# A minibinder against cellular retinoic acid-binding protein 1

We begin with a 67-residue minibinder, modelled with two helices lying against a helical stretch and nearby loops of its target, cellular retinoic acid-binding protein 1.

Starting design: MSPREYIAILIMLIQAIVLILNDPSGGLDEEEKRREAGVFVELYREVLREYRRALRRYRREHGLEHQ

Target: MPNFAGTWKMRSSENFDELLKALGVNAMLRKVAVAAASKPHVEIRQDGDQFYIKTSTTVRTTEINFKVGEGFEEETVDGRKCRSLATWENENKIHCTQTLLEGDGPKTYWTRELANDELILTFGADDVVCTRIYVRE

Here is the predicted structure of the unmutated complex.
Amino acid sequence: MPNFAGTWKMRSSENFDELLKALGVNAMLRKVAVAAASKPHVEIRQDGDQFYIKTSTTVRTTEINFKVGEGFEEETVDGRKCRSLATWENENKIHCTQTLLEGDGPKTYWTRELANDELILTFGADDVVCTRIYVRE
Amino acid sequence: MSPREYIAILIMLIQAIVLILNDPSGGLDEEEKRREAGVFVELYREVLREYRRALRRYRREHGLEHQ
Repeated sequence: MPNFAGTWKMRSSENFDELLKALGVNAMLRKVAVAAASKPHVEIRQDGDQFYIKTSTTVRTTEINFKVGEGFEEETVDGRKCRSLATWENENKIHCTQTLLEGDGPKTYWTRELANDELILTFGADDVVCTRIYVRE
Repeated sequence: MSPREYIAILIMLIQAIVLILNDPSGGLDEEEKRREAGVFVELYREVLREYRRALRRYRREHGLEHQ
């Protein structure tokens, strides 16, 4: 039943500025990042545990390929390289832990969950959580 | 933040403005283009002001005189 595949556009976002602040991003960069990430579109392809996720905004496109249970490299929300491991938290929700490749910083993670025909993305940094809700295009 | 870092942000903001005004998806009317581009234009102005302050501060701290 749960199929993440499709194209999604963001309907709402909460606490993105607060998340970036927790990550140590200065005020000027936070303003730019909030504006740049205000209207993302997401394309997801899924084959079992194998995922391809492409996120597009006005200025940036990112792509990740991963298999749930197998580590992969990506970047944190603030652009630092990390080693990520996605696992099924339940049949509709993926939880991904992130470990910085270099340096120290807040503990980060993300989740992607299907609920009520919506894609719910969370980004966490220590105790700060940003929630972004997407709907199908 | 260094003057070089501010320049990188200014370039990104110009690219965003150009992309919005060209509207490759074709989904924005003229009012929407103006509104969306306007957000980035205002950020560009703010970042440029901060860049000028950072450059002046750098020159003072290093005893550099501009001609």

On the binder's first helix, Ile9 met target Leu29, as did the binder's terminal Met1, while Ala16 and Ile20 rested on target Val59 and Thr58, respectively. On its second helix, Phe40 covered target Ala35 and Ala36, Leu43 lay along target Lys31, and Glu46, Val47 and Glu50 gathered around target Met28. Salt bridges joined binder Glu36 to target Lys39 and binder Glu46 to target Lys31.

All structures and binding effects here were predicted by computation, and none was measured. Each mutant was built on the current lead, initially this design, and compared with it.

## 1. L13F/E50P

L13F/E50P was predicted to bind worse. Binder Leu13 had grazed target Val32 and binder Glu50 had contacted target Met28, but the mutant could not be placed reliably. Proline may have disturbed the second helix, or phenylalanine may have crowded the interface; the pair left that open.

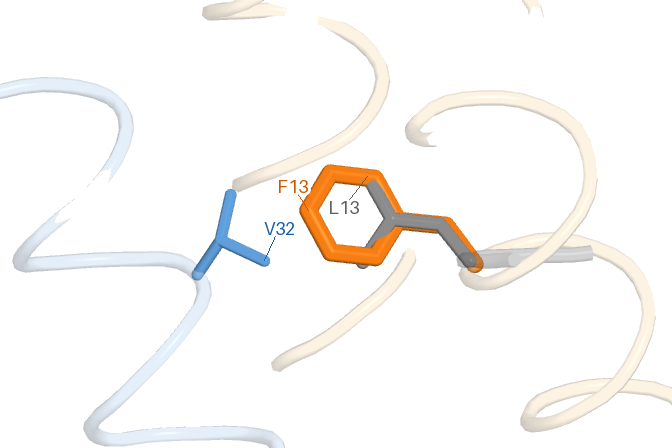
L13F beside target Val32, with the old side chain in gray, the new one in orange and target residues in blue. These views use one predicted model apiece and draw its polar contacts as dashes; the description keeps to bonds found in a majority of the models.

## 2. V41I

V41I left predicted binding about the same and was not kept. Neither side chain made lasting contact with the target, so the extra carbon probably had nothing to engage.

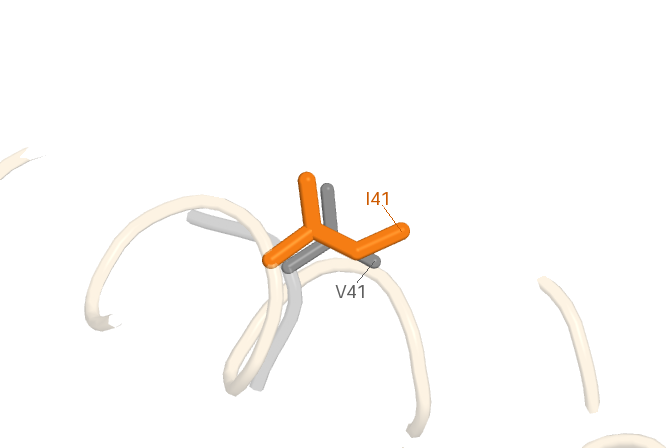
V41I, with no target residue near enough to be drawn.

## 3. I20L/E46Y

For I20L/E46Y, the predicted effect was negative. Binder Ile20 had met target Thr58, and binder Glu46 had lain against target Met28 and Lys31. The mutant's placement was uncertain. Tyrosine cannot preserve a salt bridge to that lysine, a plausible cost, though leucine's different branching may also have mattered.

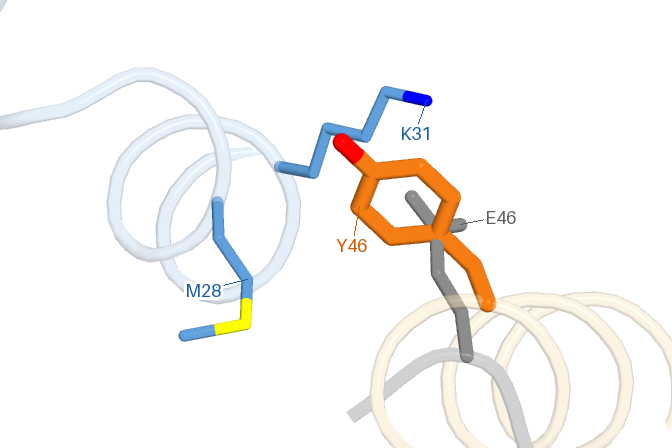
E46Y beside target Met28 and Lys31.

## 4. E36D

E36D was roughly neutral in the model, and the current lead stood. Aspartate retained the salt bridge to target Lys39, suggesting that a shorter acid could serve equally well.

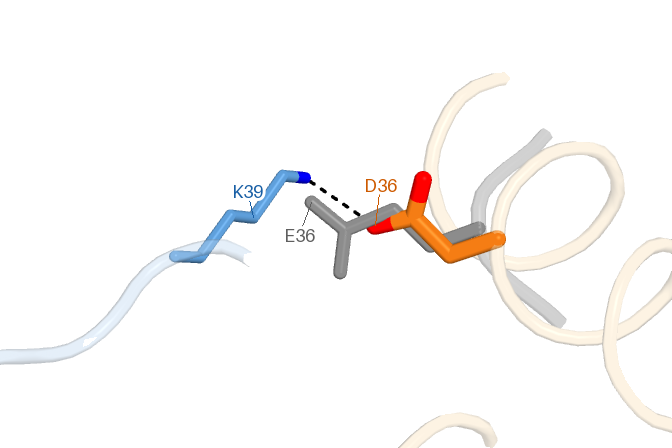
E36D beside target Lys39.

## 5. I9F/L43Y

I9F/L43Y was predicted to destabilize the complex greatly. Binder Ile9 and Leu43 had rested against target Leu29 and Lys31, respectively, and with both made aromatic no dependable arrangement emerged. Excess bulk was a reasonable suspect, at either position or both.

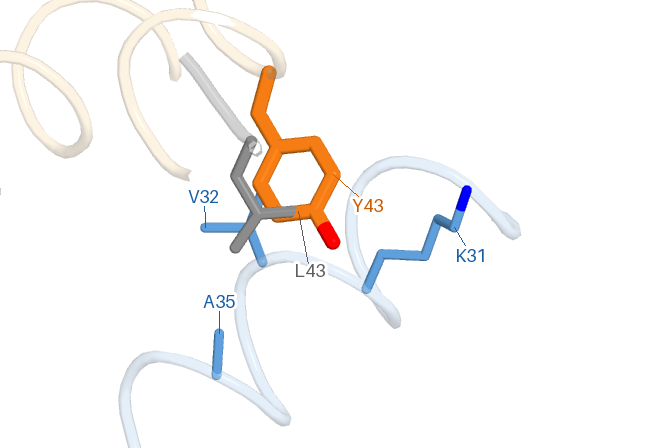
L43Y with target Lys31, Val32 and Ala35.

## 6. M12V

M12V made little predicted difference and was set aside. Binder Met12 had only brushed target Val32, and valine made no consistent contact, so there was apparently little to lose.

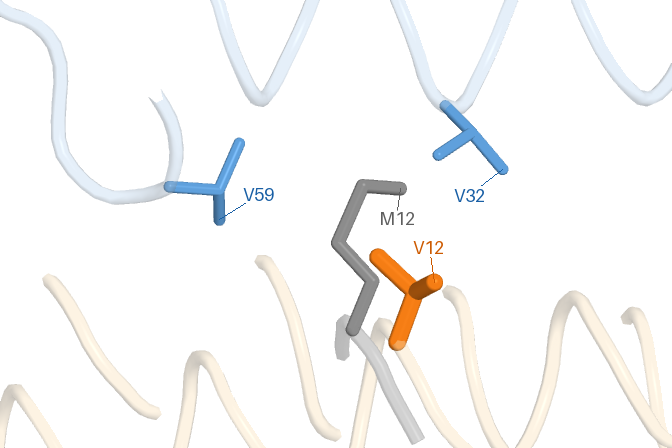
M12V with target Val32 and Val59.

## 7. G27R

G27R was predicted to bind better. Glycine in this binder loop had no sustained contact, whereas arginine reached target His41, on a strand. Binder Leu13 also settled against target Val32. The long side chain plausibly extended the interface, and this mutant became the current lead.

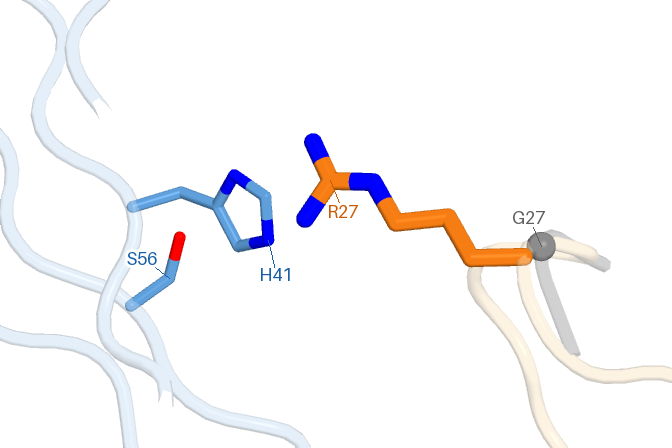
G27R with target His41 and Ser56, the old binder superimposed on the new pose.

## 8. E50F

E50F made the design less likely to bind, by the model. Phenylalanine contacted target Met28, just as glutamate had. Aromatic rings often pair well with methionine, and the contacts did not explain this loss.

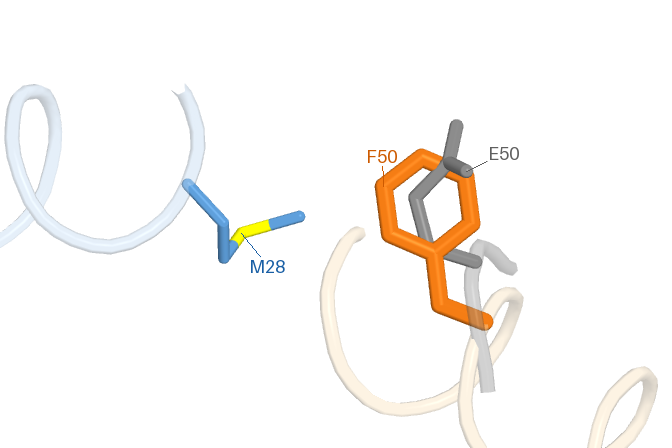
E50F beside target Met28.

## 9. I9F

I9F, now on its own, had a negative predicted effect. Isoleucine had met target Leu29, while phenylalanine reached both that residue and target Met28. Notice that touching more of the target did not help; perhaps the flat ring fitted less comfortably than the compact, branched chain.

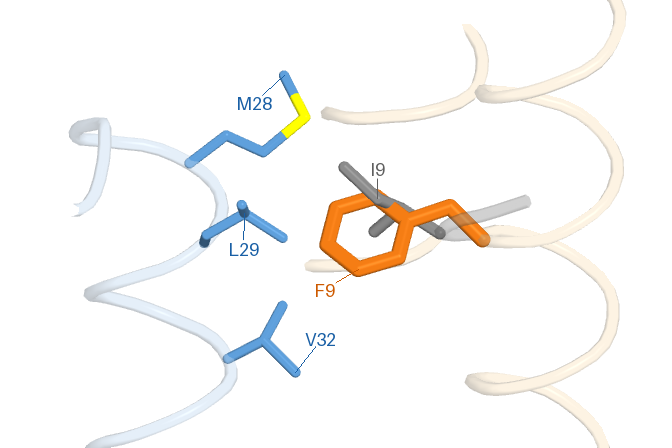
I9F with target Met28, Leu29 and Val32.

## 10. E36W

E36W was predicted to bind far worse. In the current lead, binder Glu36 only skimmed target Lys39 and Thr58. Tryptophan lay against target Ser38 instead, and binder Glu32 formed a salt bridge to target Lys39. Since aspartate had been tolerated earlier, a large ring seemed a poor match for this polar patch.

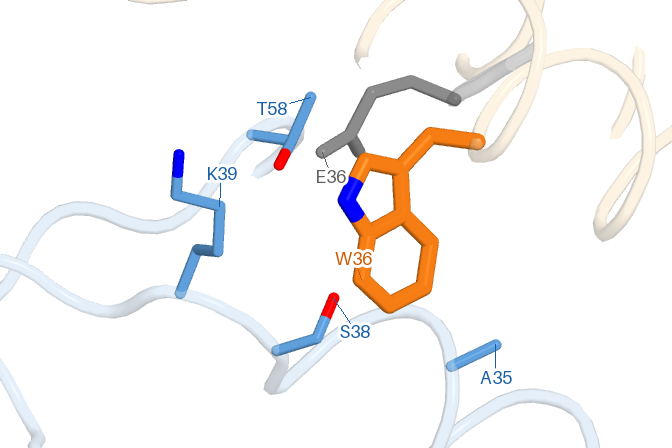
E36W with target Ala35, Ser38, Lys39 and Thr58.

## 11. V39I

With V39I, predicted binding held about level, and valine stayed. Both side chains made only glancing contact with target Ala35, so the small extension apparently added no useful packing.

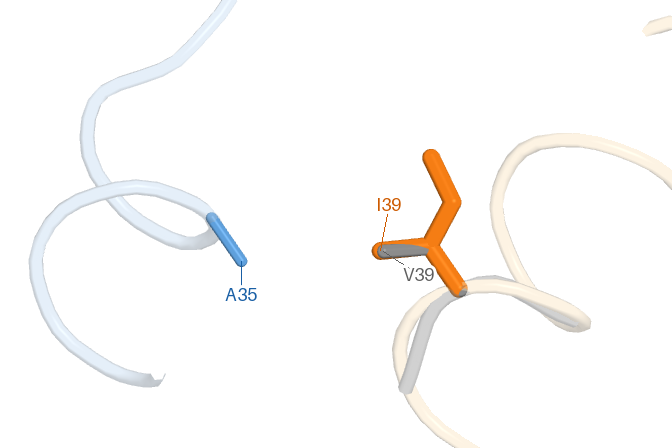
V39I beside target Ala35.

## 12. Y6Q/V39F

The predicted effect of Y6Q/V39F was strongly negative. Binder Tyr6 had lacked a regular target partner and binder Val39 had merely grazed target Ala35, yet the mutant found no convincing position. Those sparse contacts explained little. Crowding by phenylalanine and loss of support from tyrosine both remained possible.

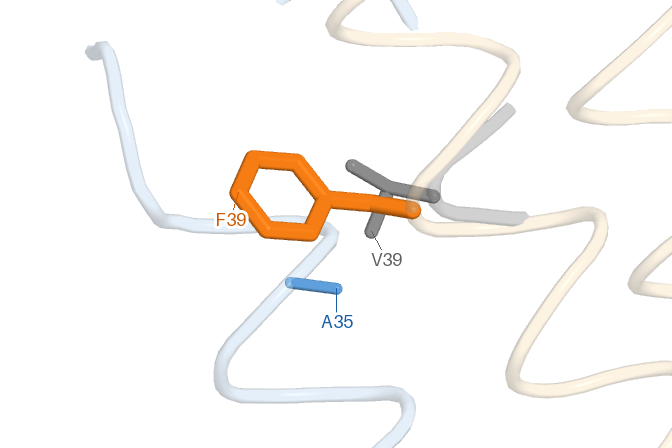
V39F beside target Ala35.

## 13. F40I/E50V

F40I/E50V was much less likely to bind, by the model. In the current lead, binder Phe40 spanned target Ala35 and Val59, and binder Glu50 met target Met28. The mutant gave no trustworthy complex. Losing the ring may have left a gap, but this pair could not separate the substitutions.

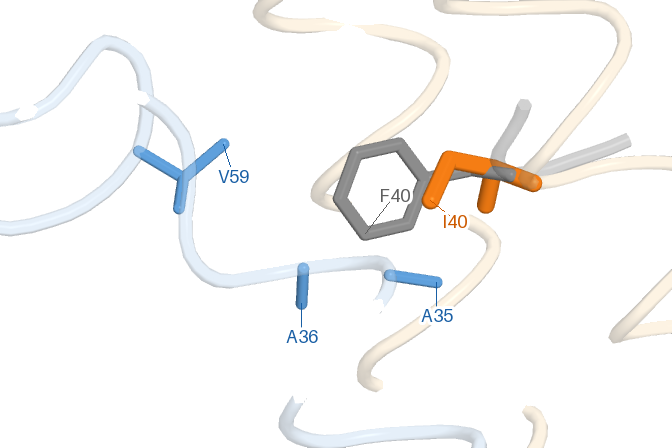
F40I with target Ala35, Ala36 and Val59.

## 14. F40V

F40V alone was predicted to destabilize the complex severely. Again the binder could not be positioned reliably, so replacing its Phe40 was enough. Small residues such as target Ala35 leave room for a large partner, and valine was probably too short to bridge from there to target Val59.

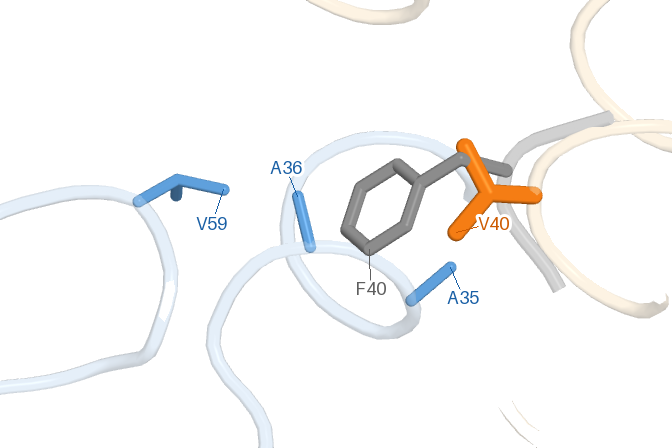
F40V with target Ala35, Ala36 and Val59.

## 15. I20Y/V47W

I20Y/V47W was predicted to bind much worse. Binder Ile20 had nestled against target Thr58 and Val59, and binder Val47 against target Met28. With large aromatics at both sites, the binding geometry was unresolved. Either ring might have held the helices away from the target.

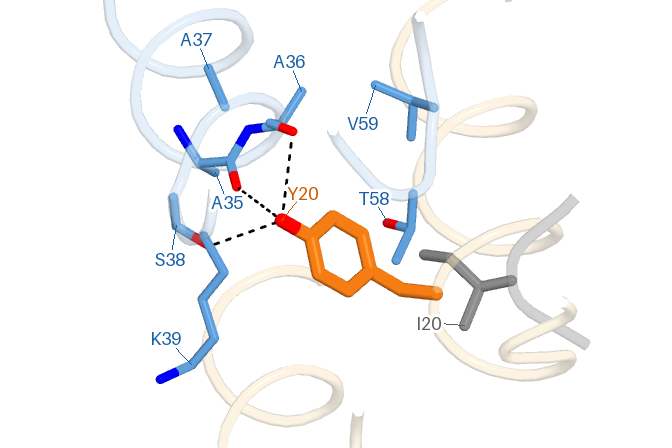
I20Y with target Ala35 through Lys39, Thr58 and Val59.

## 16. L28N

L28N had an essentially neutral predicted effect and was not adopted. Like leucine, asparagine in this binder loop only brushed target Thr58. Binder Asp23 gained contact with that threonine, without evident benefit.

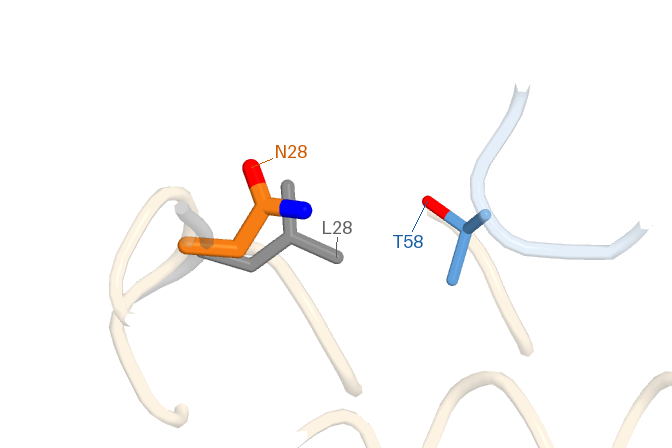
L28N beside target Thr58.

## 17. V47A

V47A was predicted to stabilize the complex. Alanine kept valine's contact with target Met28, and binder Tyr6 and Ile9 now reached that methionine too. Trimming the side chain may have let the methionine sit more snugly between the two helices. V47A joined G27R in the current lead.

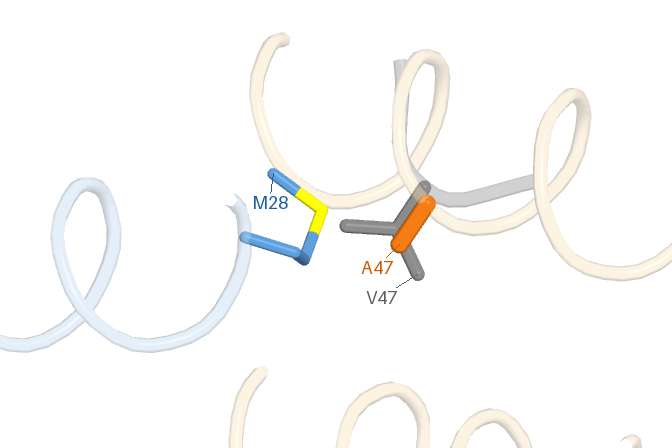
V47A beside target Met28.

## 18. L13I/L19K

For L13I/L19K, the predicted effect was positive. Binder Ile13 preserved leucine's contact with target Val32, which binder Leu43 now met as well. Binder Lys19 lay against target Val59, as leucine had, and added a hydrogen bond to its backbone. Lysine can do both because its hydrocarbon stem ends in an amino group. Neither substitution was tested alone, so the credit went to the pair, and both entered the current lead.

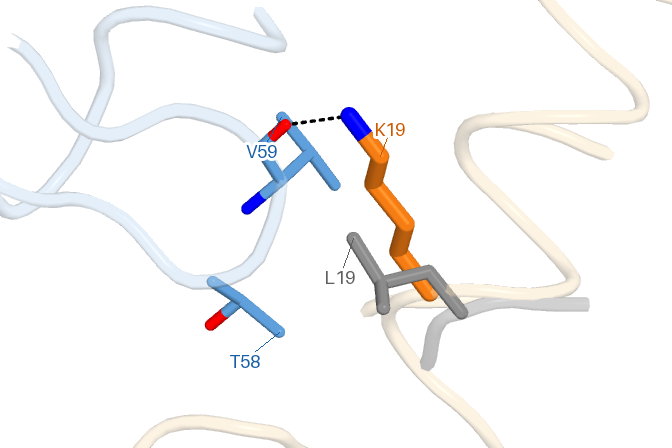
L19K with target Thr58 and Val59.

## 19. P24S

P24S left the design about as likely to bind, by the model, and proline was retained. Its faint contact with target Thr58 disappeared with serine, and binder Arg27 no longer lay against target His41. That suggested the histidine contact might not be the whole explanation for G27R.

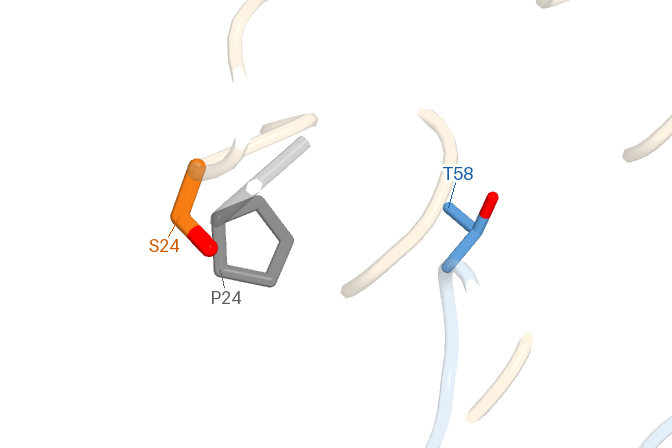
P24S beside target Thr58.

## What this target wants from a binder

The best design overall was mutant 18, carrying L13I/L19K/G27R/V47A. It was predicted to bind far better than the start, with a confidently modelled interface.

Final design: MSPREYIAILIMIIQAIVKILNDPSGRLDEEEKRREAGVFVELYREALREYRRALRRYRREHGLEHQ

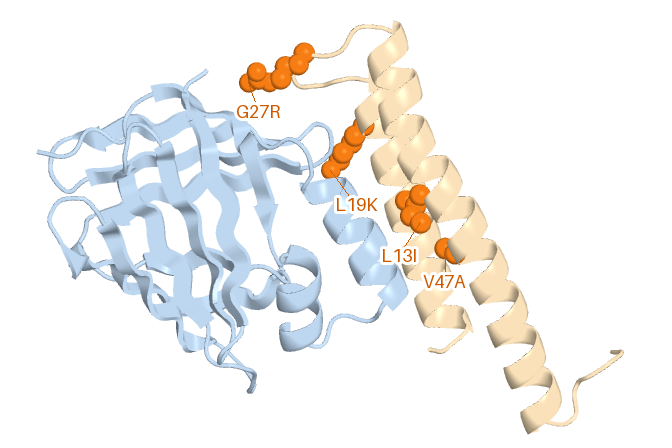
The whole final complex, with the target in pale blue, the binder in pale orange and side chains that differ from the start as orange spheres.

So what should we take away? The predictions favored a largely hydrophobic face with side chains sized to the target helix. Binder Phe40 supplied a large ring over target Ala35 and Ala36, while the binder's aliphatic Ile9, Ile13 and Leu43 together covered target Met28, Leu29, Lys31 and Val32. At binder position 47, small alanine was preferred, sharing target Met28 with neighbors including binder Tyr6.

Around that core, the favored design set binder Ala16, Lys19 and Ile20 against the target's Thr58–Val59 loop, with the lysine hydrogen-bonded to the backbone. Binder Arg27 reached target His41 and formed a salt bridge with target Glu137. Acids suited binder position 46, paired with target Lys31, and position 36, which ended up hydrogen-bonded to target Thr58.

The predictions argued against shrinking binder Phe40 and against placing large aromatics at binder positions 9, 36 or 50. New rings at positions 13, 20, 39, 43, 46 and 47, and proline within the second helix, also appeared in mutants predicted to bind worse, though only in pairs. On this target, the model favored keeping the ring at position 40, leaving room for target Met28 and placing polar groups within reach of a partner.